# Nanobody variants against N utilization substance protein B

The target is N utilization substance protein B from Enterobacteriaceae.

Target sequence: MLNTSFLAEQDVKDVDVLYFRELLAGVATNTAYLDGLMKPYLSRLLEELGQVEKAVLRIALYELSKRSDVPYKVAINEAIELAKSFGAEDSHKFVNGVLDKAAPVIRPNKK

Starting nanobody, numbered sequentially along the chain: EVQLVESGGGLVQPGGSLTLSCAASGFDFEYSYMAWYRQAPGKKRELVAYIDYSGNTNYMDSVKGRFTISRDNAKNSVYLQMNSLRAEDTAVYYCAKISFLALVLFLPSPIYWGQGTLVTVSS

Predicted starting complex, target first:
């Protein structure tokens, strides 16, 4: 766990700052669209999602819908990993369940 | 569940070469971000190199031109070819699975580590 903090410090100058800015701006300016992509598959109200679950889903859906160069499995696997790291005990299962249904609609070829 | 097993460390003379290997299991290796870190005595563990799912690589400045990270998705393995070894390369080398989004978003997240393999450059 402490090693994640070390990695971030060591790599700040080499981190893809442009991609960081794109993710922040892209999610912020597309929030309604991204929320619309997930809503049919939520087992509870959007307002009832944990903040981590909501953020992770928005990022994954942004990559799936707006970044065709990011492979389907990469977007999903990274979302699950973030949910494991920062969410509640079962957040990754919830995130995976939502993406398992939403992602094929966004990318029918699963690429 | 994530398992990373390093091998290939040993004693080598300055200017020599070694190839480190890392066998990975318990995750979808093909779509993962993999890295090598090292920790010299009395120092913090530092990133040496990483490789993304497409094979794009990045290296710390002190090893550029001497070290090459590579991956073989068929064998679920990542490698570090180390050439022109120097005394300052003496360290325990760790294979790691990292989250690229956690790194990009400046989030603390677990890095999954192997047990390490010792490289000693004798001089």
């Amino acid at each position: 766990m402490l090693n994640t903090s070390f990695l971030a410090e060591q790599d700040v100058k080499d981190v893809d700052v442009l991609y960081f800015r794109e993710l922040l701006a892209g999610v912020a300016t597309n929030t309604a669209y991204l929320d619309g992509l997930m809503k049919p598959y939520l087992s509870r109200l959007l307002e009832e999602l944990g903040q981590v679950e909501k953020a992770v889903l928005r990022i994954a859906l942004y990559e799936l819908s707006k970044r065709s160069d990011v492979p389907y499995k990469v977007a999903i696997n990274e979302a699950i990993e973030l949910a494991k790291s920062f969410g509640a005990e079962d957040s990754h299962k919830f995130v995976n369940g939502v993406l398992d249904k939403a992602a094929p609609v966004i990318r029918p070829n699963k690429k | 569940e994530v398992q990373l097993v390093e091998s290939g460390g040993g004693l080598v003379q300055p200017g020599g070469s070694l190839t480190l290997s890392c066998a990975a299991s318990g995750f979808d290796f093909e779509y993962s971000y993999m890295a090598w870190y090292r920790q010299a005595p009395g120092k913090k563990r530092e990133l040496v190199a990483y490789i993304d799912y497409s094979g794009n690589t990045n290296y710390m400045d002190s090893v550029k031109g001497r070290f090459t990270i590579s991956r073989d998705n068929a064998k679920n393995s990542v490698y570090l070819q180390m050439n022109s070894l120097r005394a300052e390369d003496t360290a325990v080398y760790y294979c790691a699975k990292i989250s690229f989004l956690a790194l990009v978003l400046f989030l603390p997240s677990p890095i999954y580590w192997g047990q390490g393999t010792l490289v000693t450059v004798s001089s």

Nothing here is measured; every structure and every effect on binding is a computed prediction.

## Arginine in place of Ser99

Next to the starting design, which is the first parent, the variant with arginine in place of Ser99 is predicted to bind about equally well. This CDR3 serine hydrogen-bonds to target Glu78, whereas arginine lies against target Glu81 and Ser85 and bonds to the latter. As the pose shifts, binder Tyr53 gains a hydrogen bond and binder Tyr112 loses one. The exchanges appear to cancel, and Ser99 stays.

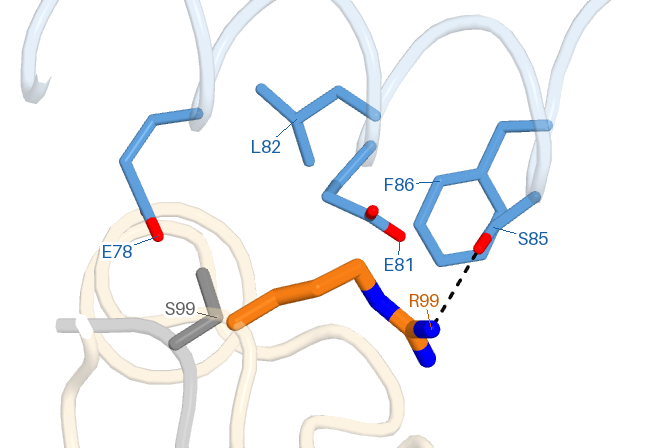
Arginine (orange) in place of Ser99 (gray), with target Glu78, Glu81 and Ser85 in blue. Each close-up shows one of several predicted models, with close polar atoms joined by dashes; the description keeps to bonds found in a majority of the models.

## Valine in place of Leu105

With valine in place of Leu105, the predicted interaction is weakened. The CDR3 leucine rests on target Phe20, and the shorter valine may not reach it, though the variant has no reliable pose to confirm this.

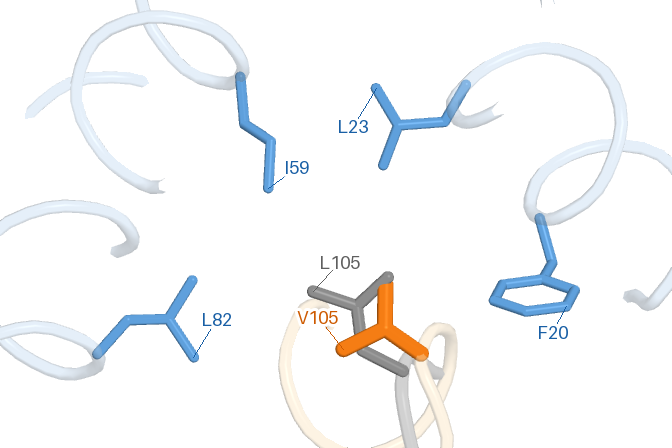
Valine in place of Leu105, with target Phe20, Leu23, Ile59 and Leu82.

## Phenylalanine in place of Leu101

All told, the variant with phenylalanine in place of Leu101 is predicted to bind far more strongly. The CDR3 leucine touches target Glu78 and Leu82, and its backbone bonds to Glu78. Phenylalanine gives up that bond but also reaches target Phe20, Leu23 and Ile59, probably filling this hydrophobic patch better. The pose shifts too, bringing binder framework residues Lys44 and Arg45 against target Phe6 to Ala8. This variant becomes the parent.

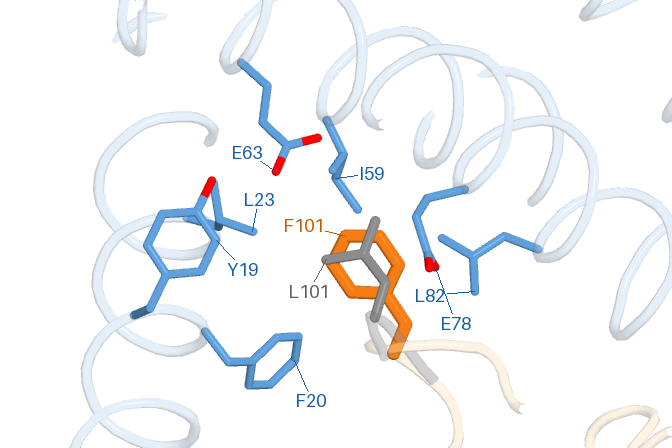
Phenylalanine in place of Leu101, with target Phe20, Leu23, Ile59, Glu78 and Leu82.

## Arginine in place of Phe101

For arginine in place of Phe101, predicted binding is far weaker than the parent's. Arginine forms a salt bridge with target Glu63 but leaves target Phe20, Leu23 and Ile59, and binder Lys44 comes off the target's N-terminal loop. The charge pair apparently cannot repay the lost hydrophobic contact.

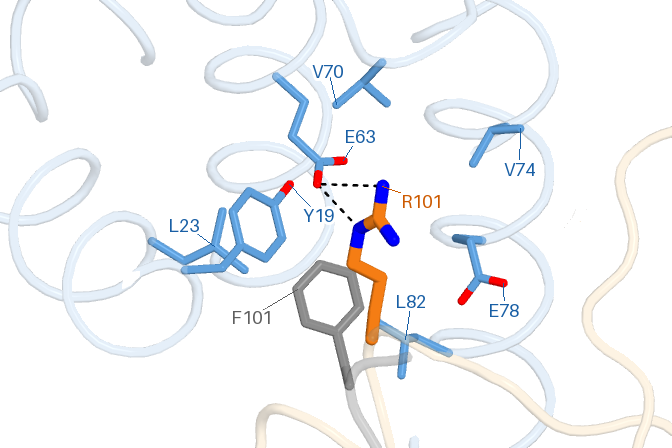
Arginine in place of Phe101, with target Leu23, Glu63, Glu78 and Leu82.

## Asparagine in place of Tyr50

Next to the parent, the variant with asparagine in place of Tyr50 is expected to bind far worse. This CDR2 tyrosine lies on target Val12 and hydrogen-bonds to the target's Asp16 and Lys13 backbone. The variant cannot be placed with confidence, but asparagine is probably too short to span these partners.

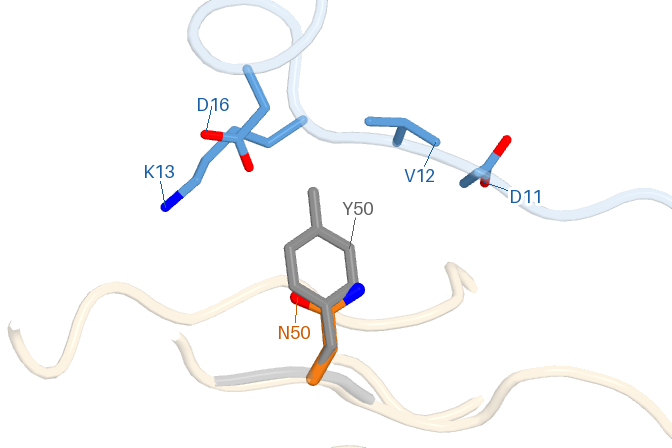
Asparagine in place of Tyr50, laid onto the parent's pose, with target Val12, Lys13 and Asp16.

## Asparagine in place of Asp28

With asparagine in place of Asp28, the modelled interaction is greatly weakened. The CDR1 aspartate only grazes target Lys73 and Asn77, and the variant's pose is uncertain. Lost attraction to the lysine may contribute, but the contacts do not explain so large a drop.

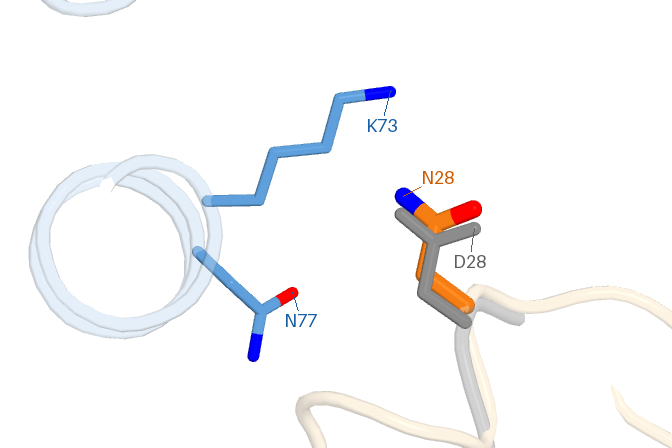
Asparagine in place of Asp28, with target Lys73 and Asn77.

## Phenylalanine in place of Leu103

Overall, the variant with phenylalanine in place of Leu103 is predicted to bind more weakly. The CDR3 leucine touches target Val12, and its backbone bonds to target Gln10. Phenylalanine moves both contacts to target Lys13, and binder Lys44 leaves the target's N-terminal loop as the pose shifts. The ring may be too bulky here.

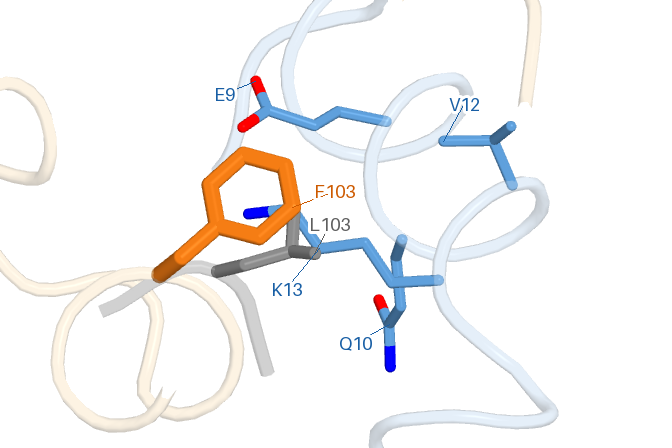
Phenylalanine in place of Leu103, with target Gln10, Val12 and Lys13.

## Methionine in place of Tyr31

For methionine in place of Tyr31, computed binding is far weaker than the parent's. The CDR1 tyrosine covers target Pro71, Lys73 and Val74. No dependable pose emerges for methionine, whose flexible chain presumably substitutes poorly for a broad ring.

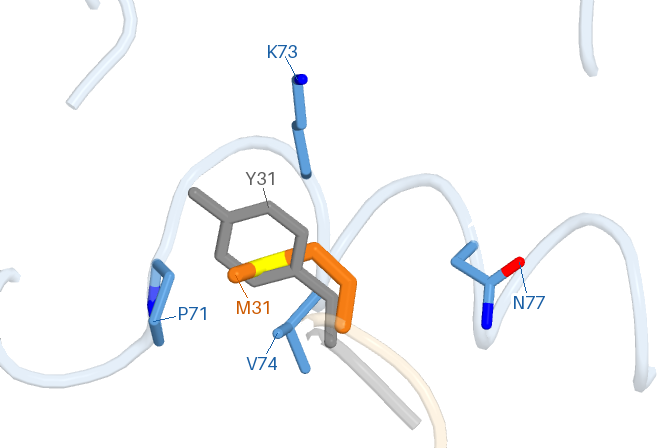
Methionine in place of Tyr31, with target Pro71, Lys73 and Val74.

## Proline in place of Phe101

Next to the parent, the variant with proline in place of Phe101 is predicted to bind about as well. Proline keeps contact with target Leu23, Ile59 and Glu78 but loses Phe20 and Leu82. In the shifted pose, binder Tyr33 and Tyr50 gain contacts with target Asp16, which may compensate. A nonpolar ring thus seems able to serve here without being aromatic. The parent keeps Phe101.

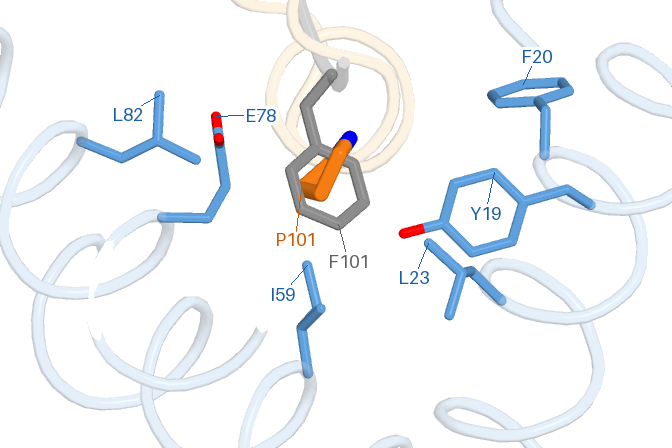
Proline in place of Phe101, with target Phe20, Leu23, Ile59, Glu78 and Leu82.

## Proline in place of Phe106

With proline in place of Phe106, the predicted interaction is strengthened. The phenylalanine sits against target Gln10 and Val12, while proline merely brushes target Thr4. Binder Asn58 gains a hydrogen bond to the target's Asp11 backbone, although binder Phe101 loses target Ile59. Since proline touches so little, it may help by restraining CDR3. This variant becomes the parent.

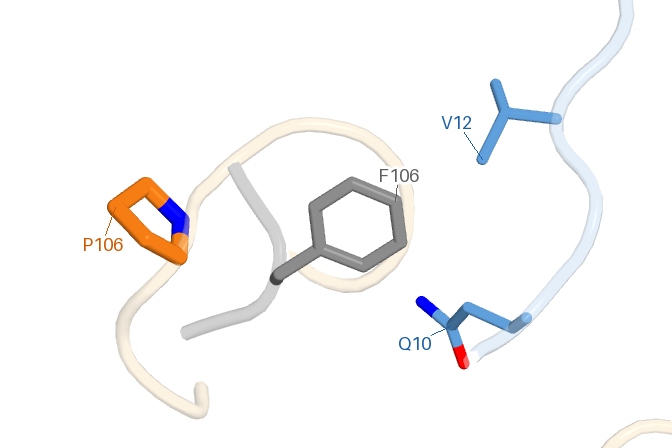
Proline in place of Phe106, with target Gln10 and Val12.

## Methionine in place of Tyr53

All told, the variant with methionine in place of Tyr53 is expected to bind far more weakly. The CDR2 tyrosine rests on target Pro71 and Val74. Aromatic rings often stack well on proline, which may be what methionine lacks, but the variant's pose is too uncertain to tell.

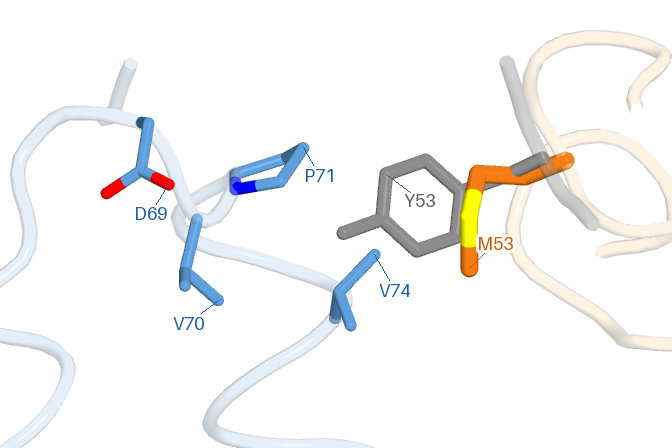
Methionine in place of Tyr53, with target Pro71 and Val74.

## Glycine in place of Ser99

For glycine in place of Ser99, predicted binding falls far below the parent's. Serine now only skims target Glu78 and Glu81, and glycine skims Glu78 alone. Binder Thr57 and Tyr112 lose contacts with target Lys13 and Glu81, respectively, while CDR3 gains some with the target's N-terminal loop. Because arginine is tolerated in the starting design, added flexibility is a likelier cause than the missing hydroxyl.

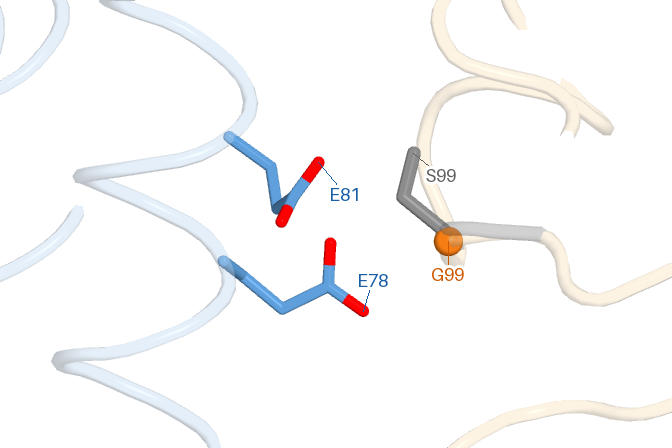
Glycine in place of Ser99, with target Glu78 and Glu81.

## Histidine in place of Tyr53

Next to the parent, the variant with histidine in place of Tyr53 is predicted to bind far worse. Histidine still touches target Pro71 and Val74, but binder Tyr31 loses target Pro71 and binder Tyr112 loses target Glu81. Together with the methionine result, this suggests that the site needs tyrosine's larger ring.

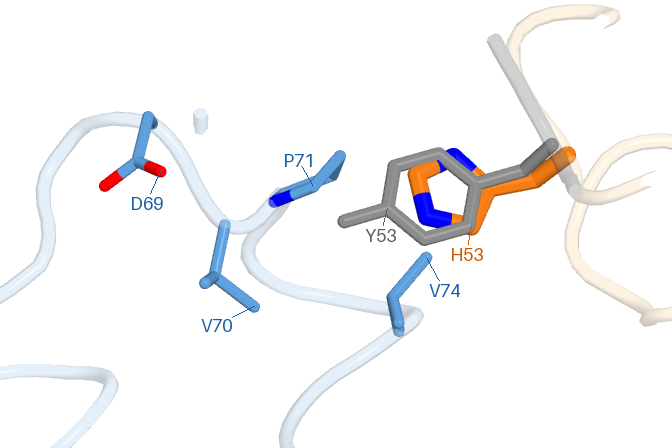
Histidine in place of Tyr53, with target Pro71 and Val74.

## Glycine in place of Tyr31

With glycine in place of Tyr31, the computed interaction is much weakened. Of the tyrosine's contacts with target Pro71, Lys73 and Val74, only a faint touch on Val74 remains. As with methionine, loss of the ring is the likely cause.

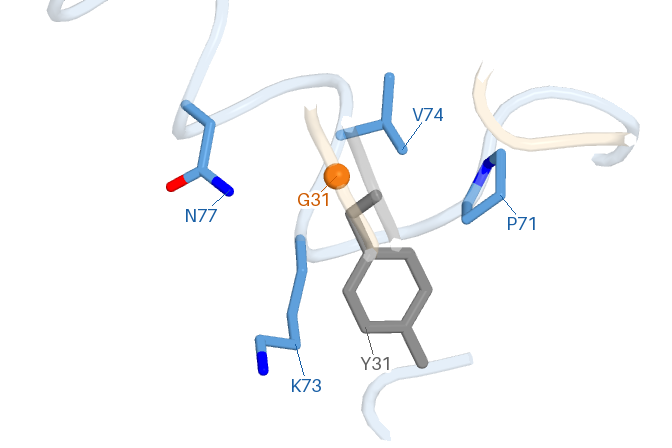
Glycine in place of Tyr31, with target Pro71, Lys73 and Val74.

## Phenylalanine in place of Leu103, with Pro106 present

Overall, the variant with phenylalanine in place of Leu103 is predicted to bind far more weakly than its Pro106 parent. The ring keeps contact with target Val12, but the backbone bond to target Gln10 disappears, and a new salt bridge from binder Asp28 to target Lys73 does not rescue the variant. Both parents lose the Gln10 bond with this edit, suggesting that the ring displaces the backbone.

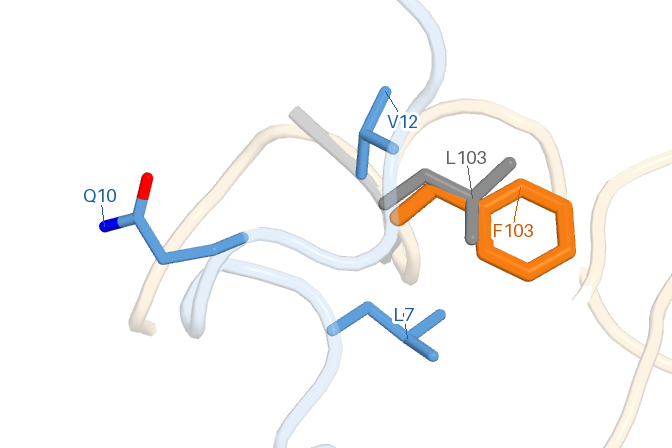
Phenylalanine in place of Leu103, with target Leu7, Gln10 and Val12.

## Leucine in place of Pro110

For leucine in place of Pro110, predicted binding is stronger than the parent's. The CDR3 proline touches only target Ser85, whereas leucine also reaches Glu81, Leu82 and Phe86 on the same helix, probably burying more nonpolar surface. Binder Tyr37 and Ser99 gain hydrogen bonds to target Gln10 and Glu78, respectively. This variant becomes the parent.

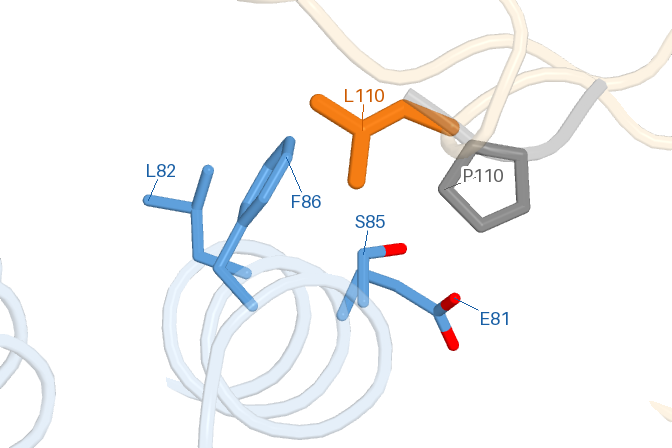
Leucine in place of Pro110, with target Glu81, Leu82, Ser85 and Phe86.

## Glycine in place of Pro106

Next to the parent, the variant with glycine in place of Pro106 is expected to bind worse. Proline lightly touches target Thr4, Leu7 and Gln10, and glycine only Gln10. Binder Ser99 and Ala102 lose their hydrogen bonds to target Glu78 and Gln10, respectively, consistent with proline holding the loop in shape. Pro106 stays.

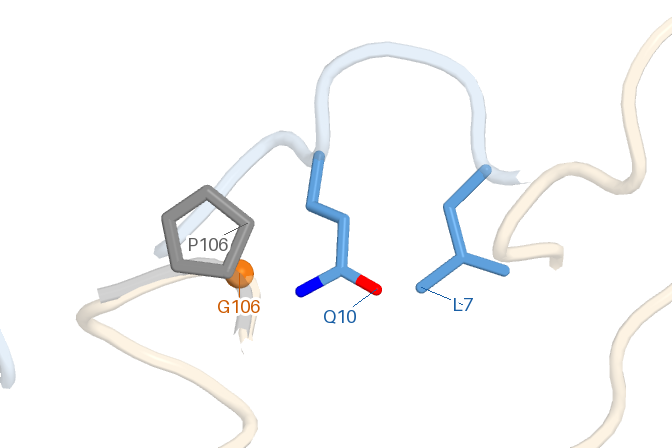
Glycine in place of Pro106, with target Leu7 and Gln10.

## Phe101, Pro106 and Leu110 together

The best design carries phenylalanine in place of Leu101, proline in place of Phe106 and leucine in place of Pro110. It is predicted to bind far better than the start, with a confidently modelled interface.

Final sequence: EVQLVESGGGLVQPGGSLTLSCAASGFDFEYSYMAWYRQAPGKKRELVAYIDYSGNTNYMDSVKGRFTISRDNAKNSVYLQMNSLRAEDTAVYYCAKISFFALVLPLPSLIYWGQGTLVTVSS

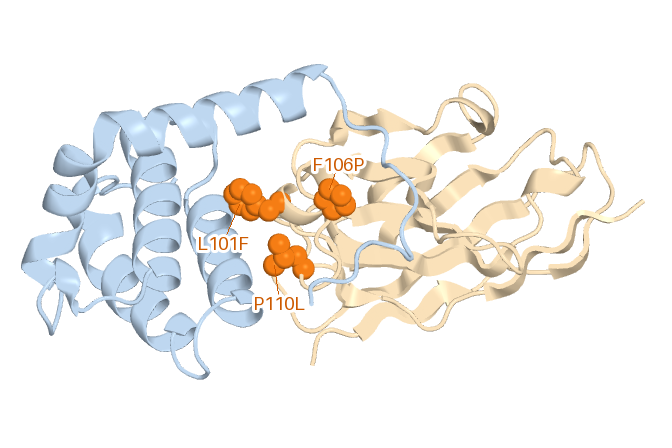
The final complex, with the target pale blue, the binder pale orange and the side chains that differ from the start as orange spheres.

## What the target wants from a binder

The predictions favor nonpolar CDR3 side chains against the target's helices: Phe101 on target Phe20, Leu23 and Leu82, Leu105 on target Phe20, and Leu110 along target Glu81 to Phe86. Proline does about as well as phenylalanine at binder position 101 and is preferred at 106, probably for loop shape. Binder Tyr31 and Tyr53 are favored over target Pro71 and Val74, as is binder Tyr50 for its hydrogen bonds to target Lys13 and Asp16.

On the binder, the predictions argue against replacing those tyrosines with smaller or more flexible residues, and against glycine at 99 or 106, arginine at 101, valine at 105 and phenylalanine in place of Leu103. They also favor aspartate over asparagine at 28, so even a residue with little contact may be worth keeping.